# Nanobody replacements at the interface with ribosomal protein bS6

The target is small ribosomal subunit protein bS6 from the Terrabacteria group.

Target sequence: MRQYELMCILNPDLEESRIDEIVNRFQEIVRNNGGEVQGVDKWGKKRLAYPIKRFHDGYYVVMNFTGNNELLKELDRIAKITEENLRHIIVRRD

Starting nanobody, numbered sequentially along the chain: QVQLQESGGGLVQAGGSLRLSCAASGRTSSLFEMGWFRQAPGKEREFVTAIFIGSGDTNYADSVKGRFTISRDNAKNTAYLQMNSLKPEDTAVYYCAGWSLGSRRSGSIEKYWGQGTQVTVSS

Backbone model:
């Protein structure tokens, strides 16, 4: 088990409740795949350096968690198919 | 700290090609995006292109679409800008940019700049 940080840039026009649903789904993936969620920080709407899918802003969320490679693959897979997720990256924090 | 070092600038004839490199060093583990901006004399620094490190997704300013290509070598932490069909209006100092995650408590995105490399396109 290693420490990781997921950063997502979500559609900036989402209602807070939808943001919470997406974030909760990511947390469930971590827990259901043997990991532990260490924290979730909603950084909020920020101006993008360039447009993504015609959005000039993005809603930033950062989740810190523990996991293994299998968990990372599943989290990455789900993030990729989440329509409201514009971009994401998982970095090793250690 | 992330350090960015550009190379590859120079003088080229209109219609020619040039390739820029930007090597990232230091604490690169939180680096999630690299890109290029440019600044012509008397103008504001403007966005050229960027690449998202995880997915490899790219974006381009309209003025360079179809002529410029950004790519990245993840093993070397190096971004490349291939510039084709260069025009005099592409003349500028080109700056590498990098974005990394700051501390979780600060909620910050840290932005880094290289020193810049001159590209001059003559007619």
């Amino acid at each position: 088990m290693r420490q990781y940080e997921l950063m997502c840039i979500l559609n900036p026009d989402l209602e807070e409740s939808r943001i919470d649903e997406i974030v909760n789904r990511f947390q469930e993936i971590v827990r259901n795949n043997g990991g532990e969620v260490q924290g979730v920080d909603k950084w909020g709407k920020k101006r993008l350096a360039y447009p993504i899918k015609r959005f000039h802003d993005g809603y930033y969320v950062v989740m810190n968690f523990t996991g293994n490679n299998e968990l990372l693959k599943e989290l990455d897979r789900i993030a990729k198919i989440t329509e409201e997720n514009l971009r994401h990256i998982i970095v090793r924090r250690d | 700290q992330v350090q960015l070092q550009e190379s590859g600038g120079g003088l080229v004839q209109a219609g020619g090609s040039l390739r820029l490199s930007c090597a990232a060093s230091g604490r690169t583990s939180s680096l999630f995006e690299m890109g290029w901006f440019r600044q012509a004399p008397g103008k504001e620094r403007e966005f050229v292109t960027a690449i998202f490190i995880g997915s490899g997704d790219t974006n381009y300013a309209d003025s360079v679409k179809g002529r410029f290509t950004i790519s990245r070598d993840n093993a070397k932490n190096t971004a490349y800008l291939q510039m084709n069909s260069l025009k005099p209006e592409d003349t500028a100092v080109y700056y590498c940019a990098g974005w990394s995650l700051g501390s979780r408590r600060s909620g910050s995105i840290e932005k880094y700049w290289g020193q810049g490399t001159q590209v001059t396109v003559s007619s």

All structures and effects described here are computed predictions of the binding interface, not measurements.

## The three loops around target I89, R93 and W43

Here S29A+I53L is examined. In the binder, S29 of CDR1 grazes target V91 and R92, while I53 of CDR2 packs against target I89. Predicted binding is enhanced, and the mutant becomes the parent sequence. A29 lightly touches target V91 and R93, and L53 only brushes I89. In CDR3, R104 gains a hydrogen bond to target N64 and I109 reaches target K46, although R104 stops packing on target D41. The benefit may therefore come from a small shift in how the binder sits.

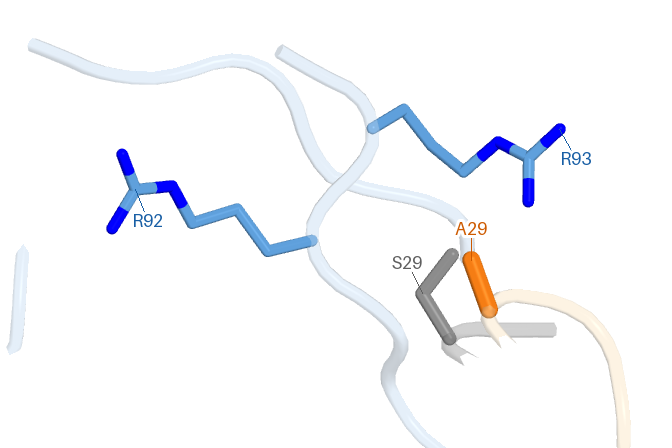
S29A is shown near target R92 and R93, with the old side chain gray, the new one orange and target residues blue. Here and below, any dashes link polar atoms that lie close in one sampled model; the text goes by what most predictions agree on, which may be fewer bonds.

S30N+I109Q alters a CDR1 serine that hydrogen-bonds to target R93 and a CDR3 isoleucine that rests on target W43, K46 and Y60. Owing to this pair, the modelled complex weakens greatly, and the parent is kept. No reliable binding arrangement emerges. A polar amide probably suits the largely aromatic patch less well than isoleucine does, though S30N may also contribute.

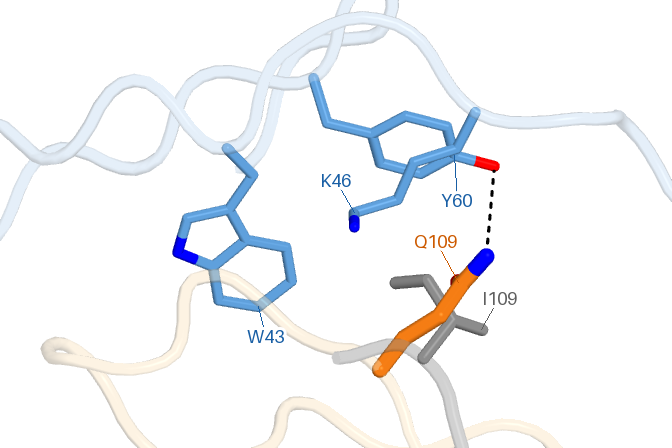
I109Q is shown with target W43, K46 and Y60.

G102A+R104F changes two CDR3 residues: G102 skims target W43, and R104 forms a salt bridge with target D41 and a hydrogen bond with target N64. Compared with the parent sequence, the mutant produces far looser predicted binding and is discarded. Its position on the target is uncertain. Phenylalanine can make neither polar interaction, and alanine may restrict the loop, so either could be responsible.

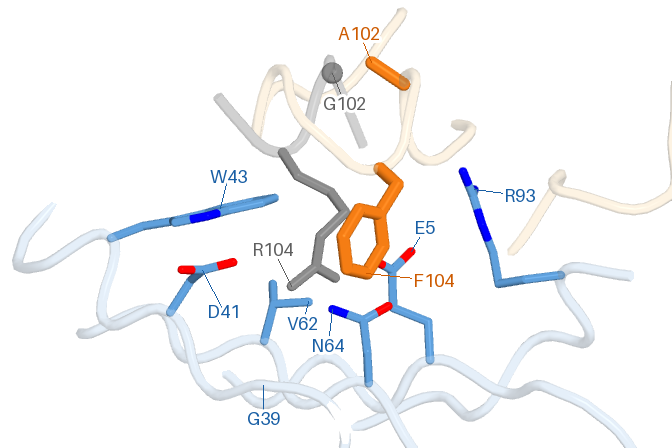
R104F and G102A are shown with target residues including D41, W43 and N64.

S30D+S103H is examined next, replacing the binder's hydrogen-bond partner for target R93 and a CDR3 serine at the edge of target W43. Predicted binding is essentially unaffected, and the parent stays. D30 forms a salt bridge with R93 but also lies near the negative charge of target E5, so attraction and repulsion may cancel. H103 remains as peripheral as the serine.

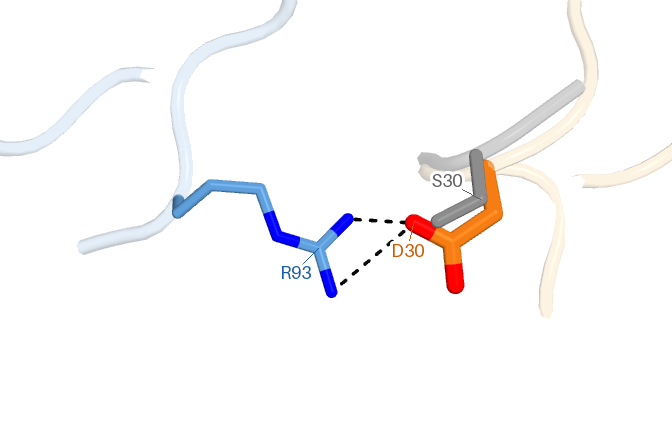
S30D is shown beside target R93.

## CDR3 along target M7, A49 and D41

L101F replaces the CDR3 leucine that packs against target E5, M7 and W43. Owing to this single replacement, the complex is predicted to weaken sharply, and it is not retained. The binder has no dependable placement. Both side chains are hydrophobic, which suggests that shape matters here: a rigid, larger ring may fit poorly where leucine sits well.

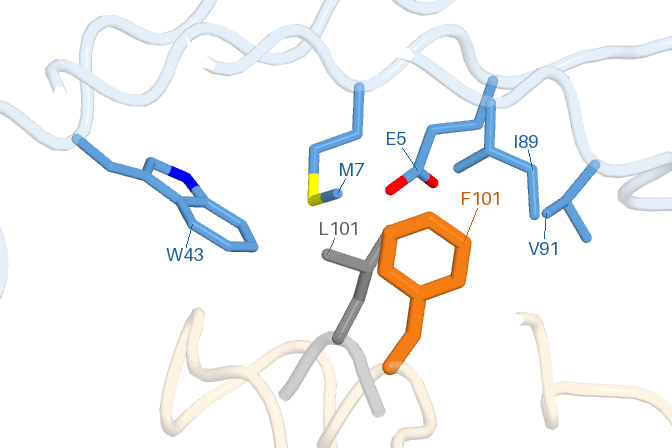
L101F is shown among target E5, M7, W43, I89 and V91.

W99I exchanges the CDR3 tryptophan that lies against target A49. Relative to the parent sequence, it produces looser computed binding and is set aside. I99 scarcely reaches A49, and binder N59 loses a hydrogen bond to target R87. Isoleucine, which branches close to the backbone, may alter the base of the loop, but the contacts do not settle the cause.

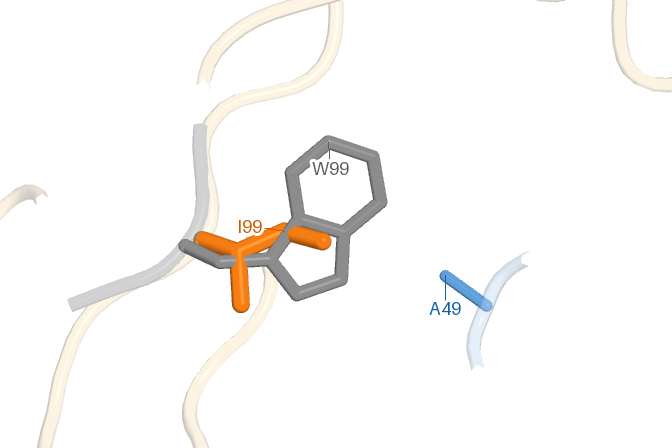
W99I is shown next to target A49.

Here G107Y is examined, at a CDR3 glycine whose backbone hydrogen-bonds to target K46. Binding is predicted to be enhanced, and the mutant becomes the parent. Y107 keeps the backbone bond, adds a hydrogen bond to target D41, and packs on D41 and W43, while binder R104 gives up its packing on target N64. The gain likely comes from covering surface that glycine cannot reach, using a side chain with a polar tip.

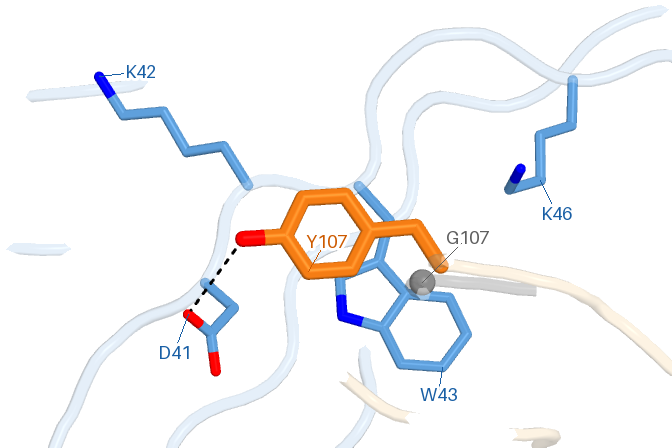
G107Y is shown with target D41, K42, W43 and K46.

G54A+Y107G replaces a CDR2 glycine that grazes target I89 and removes the tyrosine that contacts target D41, W43 and K46. Owing to these replacements, the predicted complex weakens greatly, so the parent stands. G107 only skims W43 and K46, and A54 makes no consistent contact. Binder F52 also loses its packing on target M7 and H88, as does binder D57 on target R87. Beyond the cost of losing tyrosine, alanine may disturb CDR2.

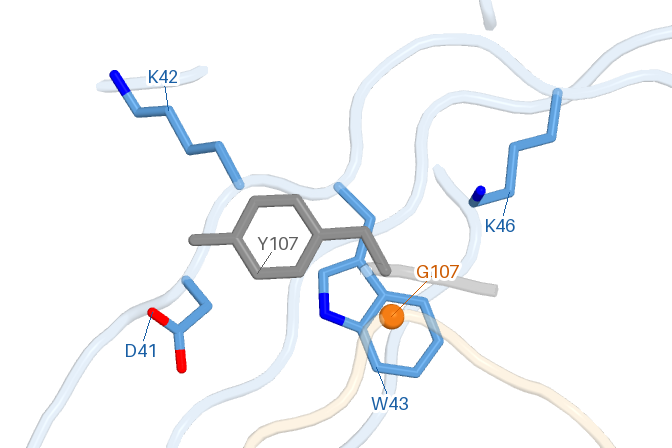
Y107G is shown with target D41, K42, W43 and K46.

W99L+Y107R changes the binder residue on target A49 together with the tyrosine on target D41 and W43. Compared with the parent sequence, it produces tighter predicted binding, and both replacements are carried forward. R107 forms a salt bridge with D41, hydrogen-bonds to the backbone of target K42, and keeps the packing on W43 and the backbone bond to target K46. Arginine plausibly serves both the acid and the aromatic ring. L99 touches A49 as lightly as I99 did, so leucine is either better tolerated or has a cost that R107 masks.

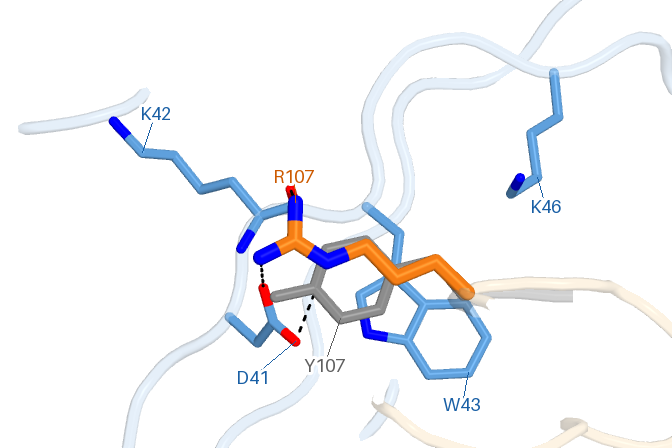
Y107R is shown with target D41, K42, W43 and K46.

## The surface spanning target M7, W43 and I89

Here S30G+L101F is examined. Binder S30 hydrogen-bonds to target R93, and binder L101 packs on target M7 and W43. Predicted binding is greatly diminished, and the mutant is dropped. G30 has no stable contact. F101 keeps M7 and W43 and reaches target I89, and binder L99 and R104 gain packing on target A49 and W43, respectively. However, binder R107 loses its bond to target K42, and binder I109 leaves target K46. Given the result for L101F alone, the ring probably displaces CDR3.

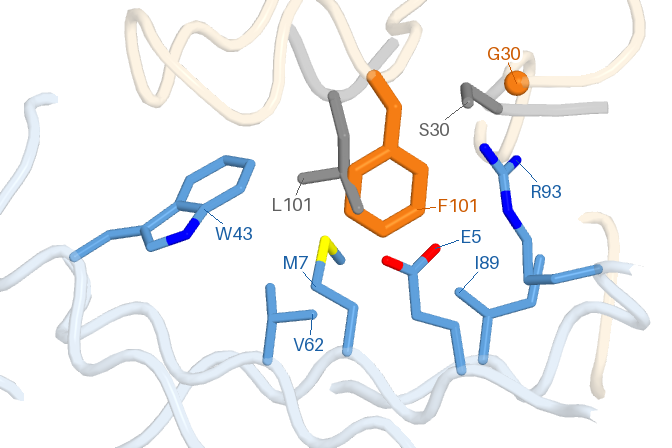
L101F and S30G are shown with target residues including M7, W43, I89 and R93.

F32Y+R107G alters the CDR1 phenylalanine on target M7 and I89 and the arginine that engages target D41, K42, W43 and K46. Owing to the pair, the modelled complex weakens, and the parent is retained. Y32 packs on the same residues as F32, whereas G107 keeps only the backbone bond to K46. Loss of the arginine side chain is the likelier cause, although a hydroxyl near hydrophobic residues may carry its own cost.

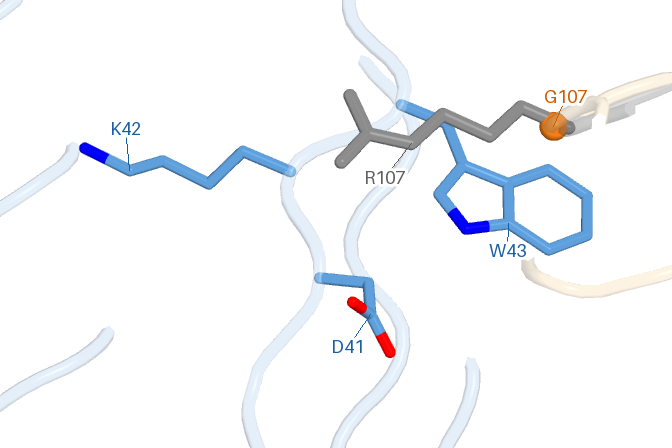
R107G is shown with target D41, K42 and W43.

G54A+G102L adds side chains to binder glycines that brush target H88 and I89 (G54) and target W43 (G102). Against the parent sequence, it produces much looser predicted binding and is not kept. Neither new residue contacts the target consistently. As in the earlier G54A mutant, binder F52 stops packing on target M7 and binder D57 on target R87; binder R107 also loses its bond to target K42. These glycines may matter by permitting loop shapes that position their neighbours.

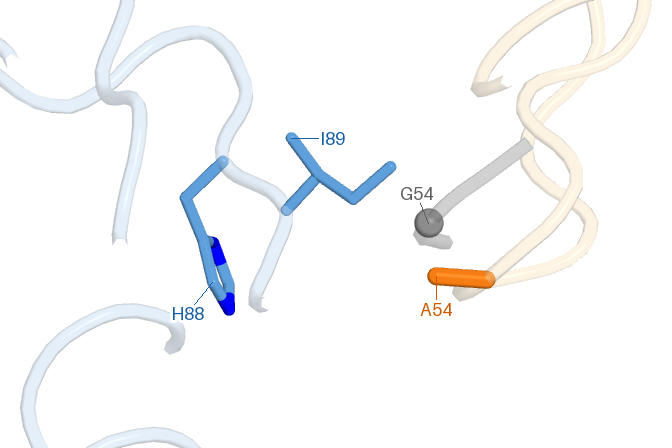
G54A is shown near target H88 and I89.

S108I+I109W is examined next, in CDR3. S108 lightly touches target W43 and K46, and I109 packs on both and on target Y60. Predicted binding is strongly diminished, leaving the parent unchanged. The binder cannot be placed with confidence. Tryptophan may be too bulky for the isoleucine site, but its effect cannot be separated from that of S108I.

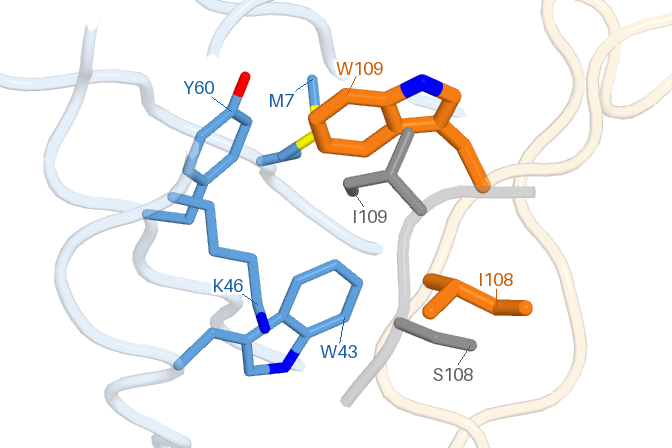
I109W and S108I are shown with target M7, W43, K46 and Y60.

## CDR2 near target R87 and Y50, with CDR3

D57V+S108T replaces a CDR2 aspartate that packs on and forms a salt bridge with target R87, along with the CDR3 serine bordering target W43 and K46. Owing to these replacements, the complex is predicted to strengthen, and the mutant becomes the parent. V57 still packs on R87 without the salt bridge, T108 stays peripheral, and binder N59 loses a hydrogen bond to the backbone of target P51. The contacts do not explain the gain, but they suggest that the salt bridge is dispensable.

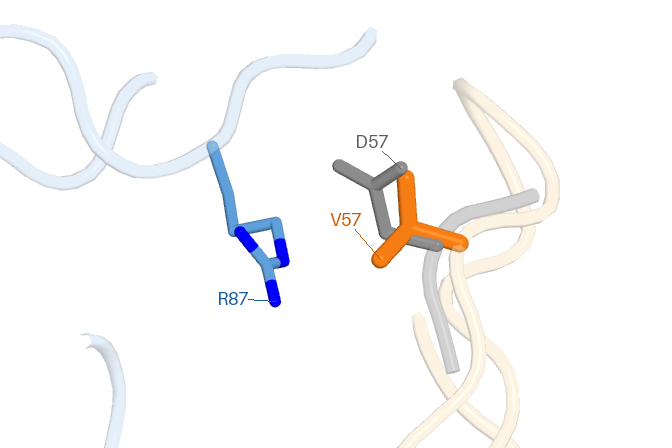
D57V is shown beside target R87.

L53R+G102T changes binder residues that barely reach target I89 and W43, respectively. Compared with the parent sequence, it produces far looser computed binding and is discarded. R53 packs on I89 and binder N59 regains its bond to target P51, but T102 makes no lasting contact. Binder R107 loses its bond to target K42, and binder I109 its packing on target K46. Every mutant that replaces G102 fares poorly, which suggests that CDR3 needs glycine here, although none tests it alone.

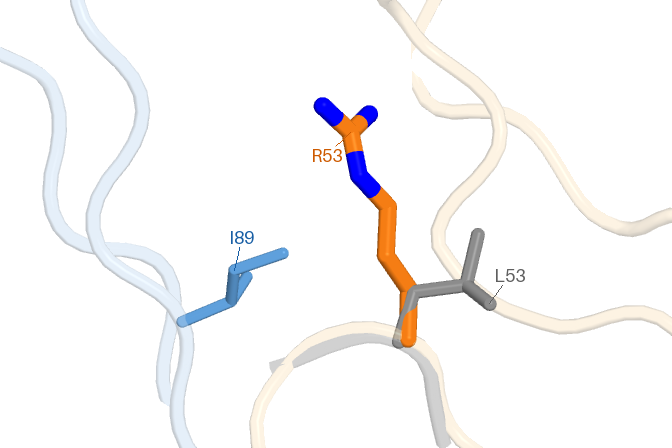
L53R is shown next to target I89.

Here V57D+R107G is examined. Binder V57 rests on target R87, and binder R107 engages target D41, K42, W43 and K46. Predicted binding is greatly diminished, so the parent remains. D57 restores the salt bridge with R87, binder N59 again bonds to target P51, and binder R104 packs on target N64, while G107 holds only its backbone bond to K46. These gains apparently cannot compensate for the arginine, and the aspartate may itself be unfavorable.

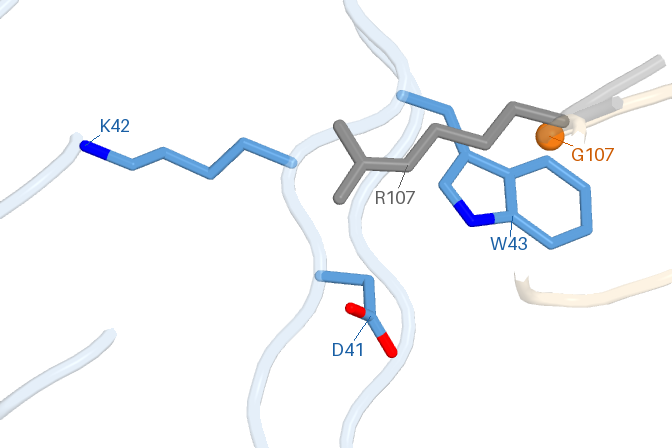
R107G is shown with target D41, K42 and W43.

N59S+S103D replaces a CDR2 asparagine that packs on target Y50 and the CDR3 serine that grazes target W43. With this pair, the modelled complex holds about as well as before, and the parent is kept. S59 still packs on Y50 and D103 remains marginal, while binder R104 comes near the like charge of target R93. Both positions appear to tolerate some variation.

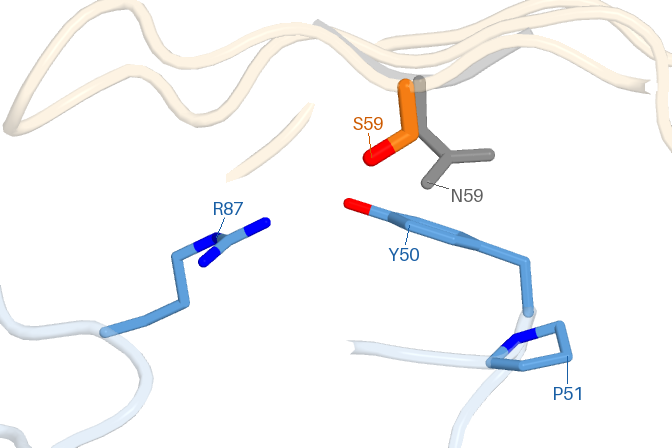
N59S is shown with target Y50, P51 and R87.

## The interface as a whole

The best design carries S29A+I53L+D57V+W99L+G107R+S108T. Its predicted binding is far better than that of the starting nanobody, and its interface is modelled with confidence.

Final sequence: QVQLQESGGGLVQAGGSLRLSCAASGRTASLFEMGWFRQAPGKEREFVTAIFLGSGVTNYADSVKGRFTISRDNAKNTAYLQMNSLKPEDTAVYYCAGLSLGSRRSRTIEKYWGQGTQVTVSS

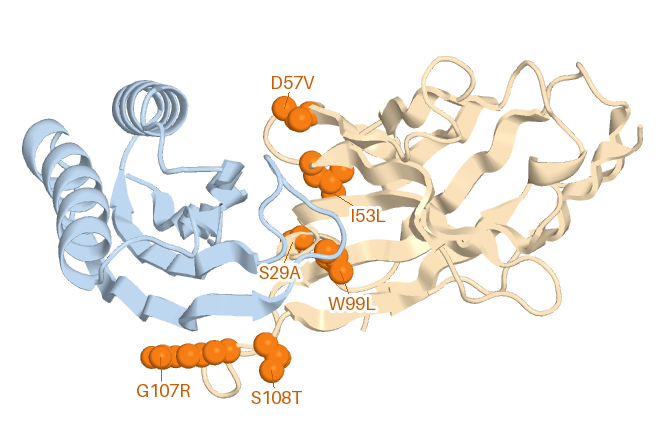
The final complex is shown with the target pale blue, the binder pale orange and the side chains that differ from the start as orange spheres.

The predictions favor a closely fitted hydrophobic centre with positive charge beside target D41. Binder L101 packs on target M7, W43 and V62, and binder I109 on target W43, K46 and Y60; both appear to need medium-sized aliphatic side chains. Binder R104 and R107 each form a salt bridge with D41, and position 107 rewards a long side chain that also lies on W43.

Binder F32 and F52 cover target M7 and I89, and V57 rests on target R87 without needing a charge. Binder E33, F47, A50 and N59 surround target Y50, with E33 supplying a hydrogen bond; of these, only N59 is varied. Binder position 103 accepts varied polar residues.

The predictions disfavor phenylalanine at binder position 101, isoleucine at 99 and glycine at 107. On the weaker evidence of paired replacements, they also argue against glutamine or tryptophan at 109, phenylalanine at 104, and adding side chains to G54 or G102.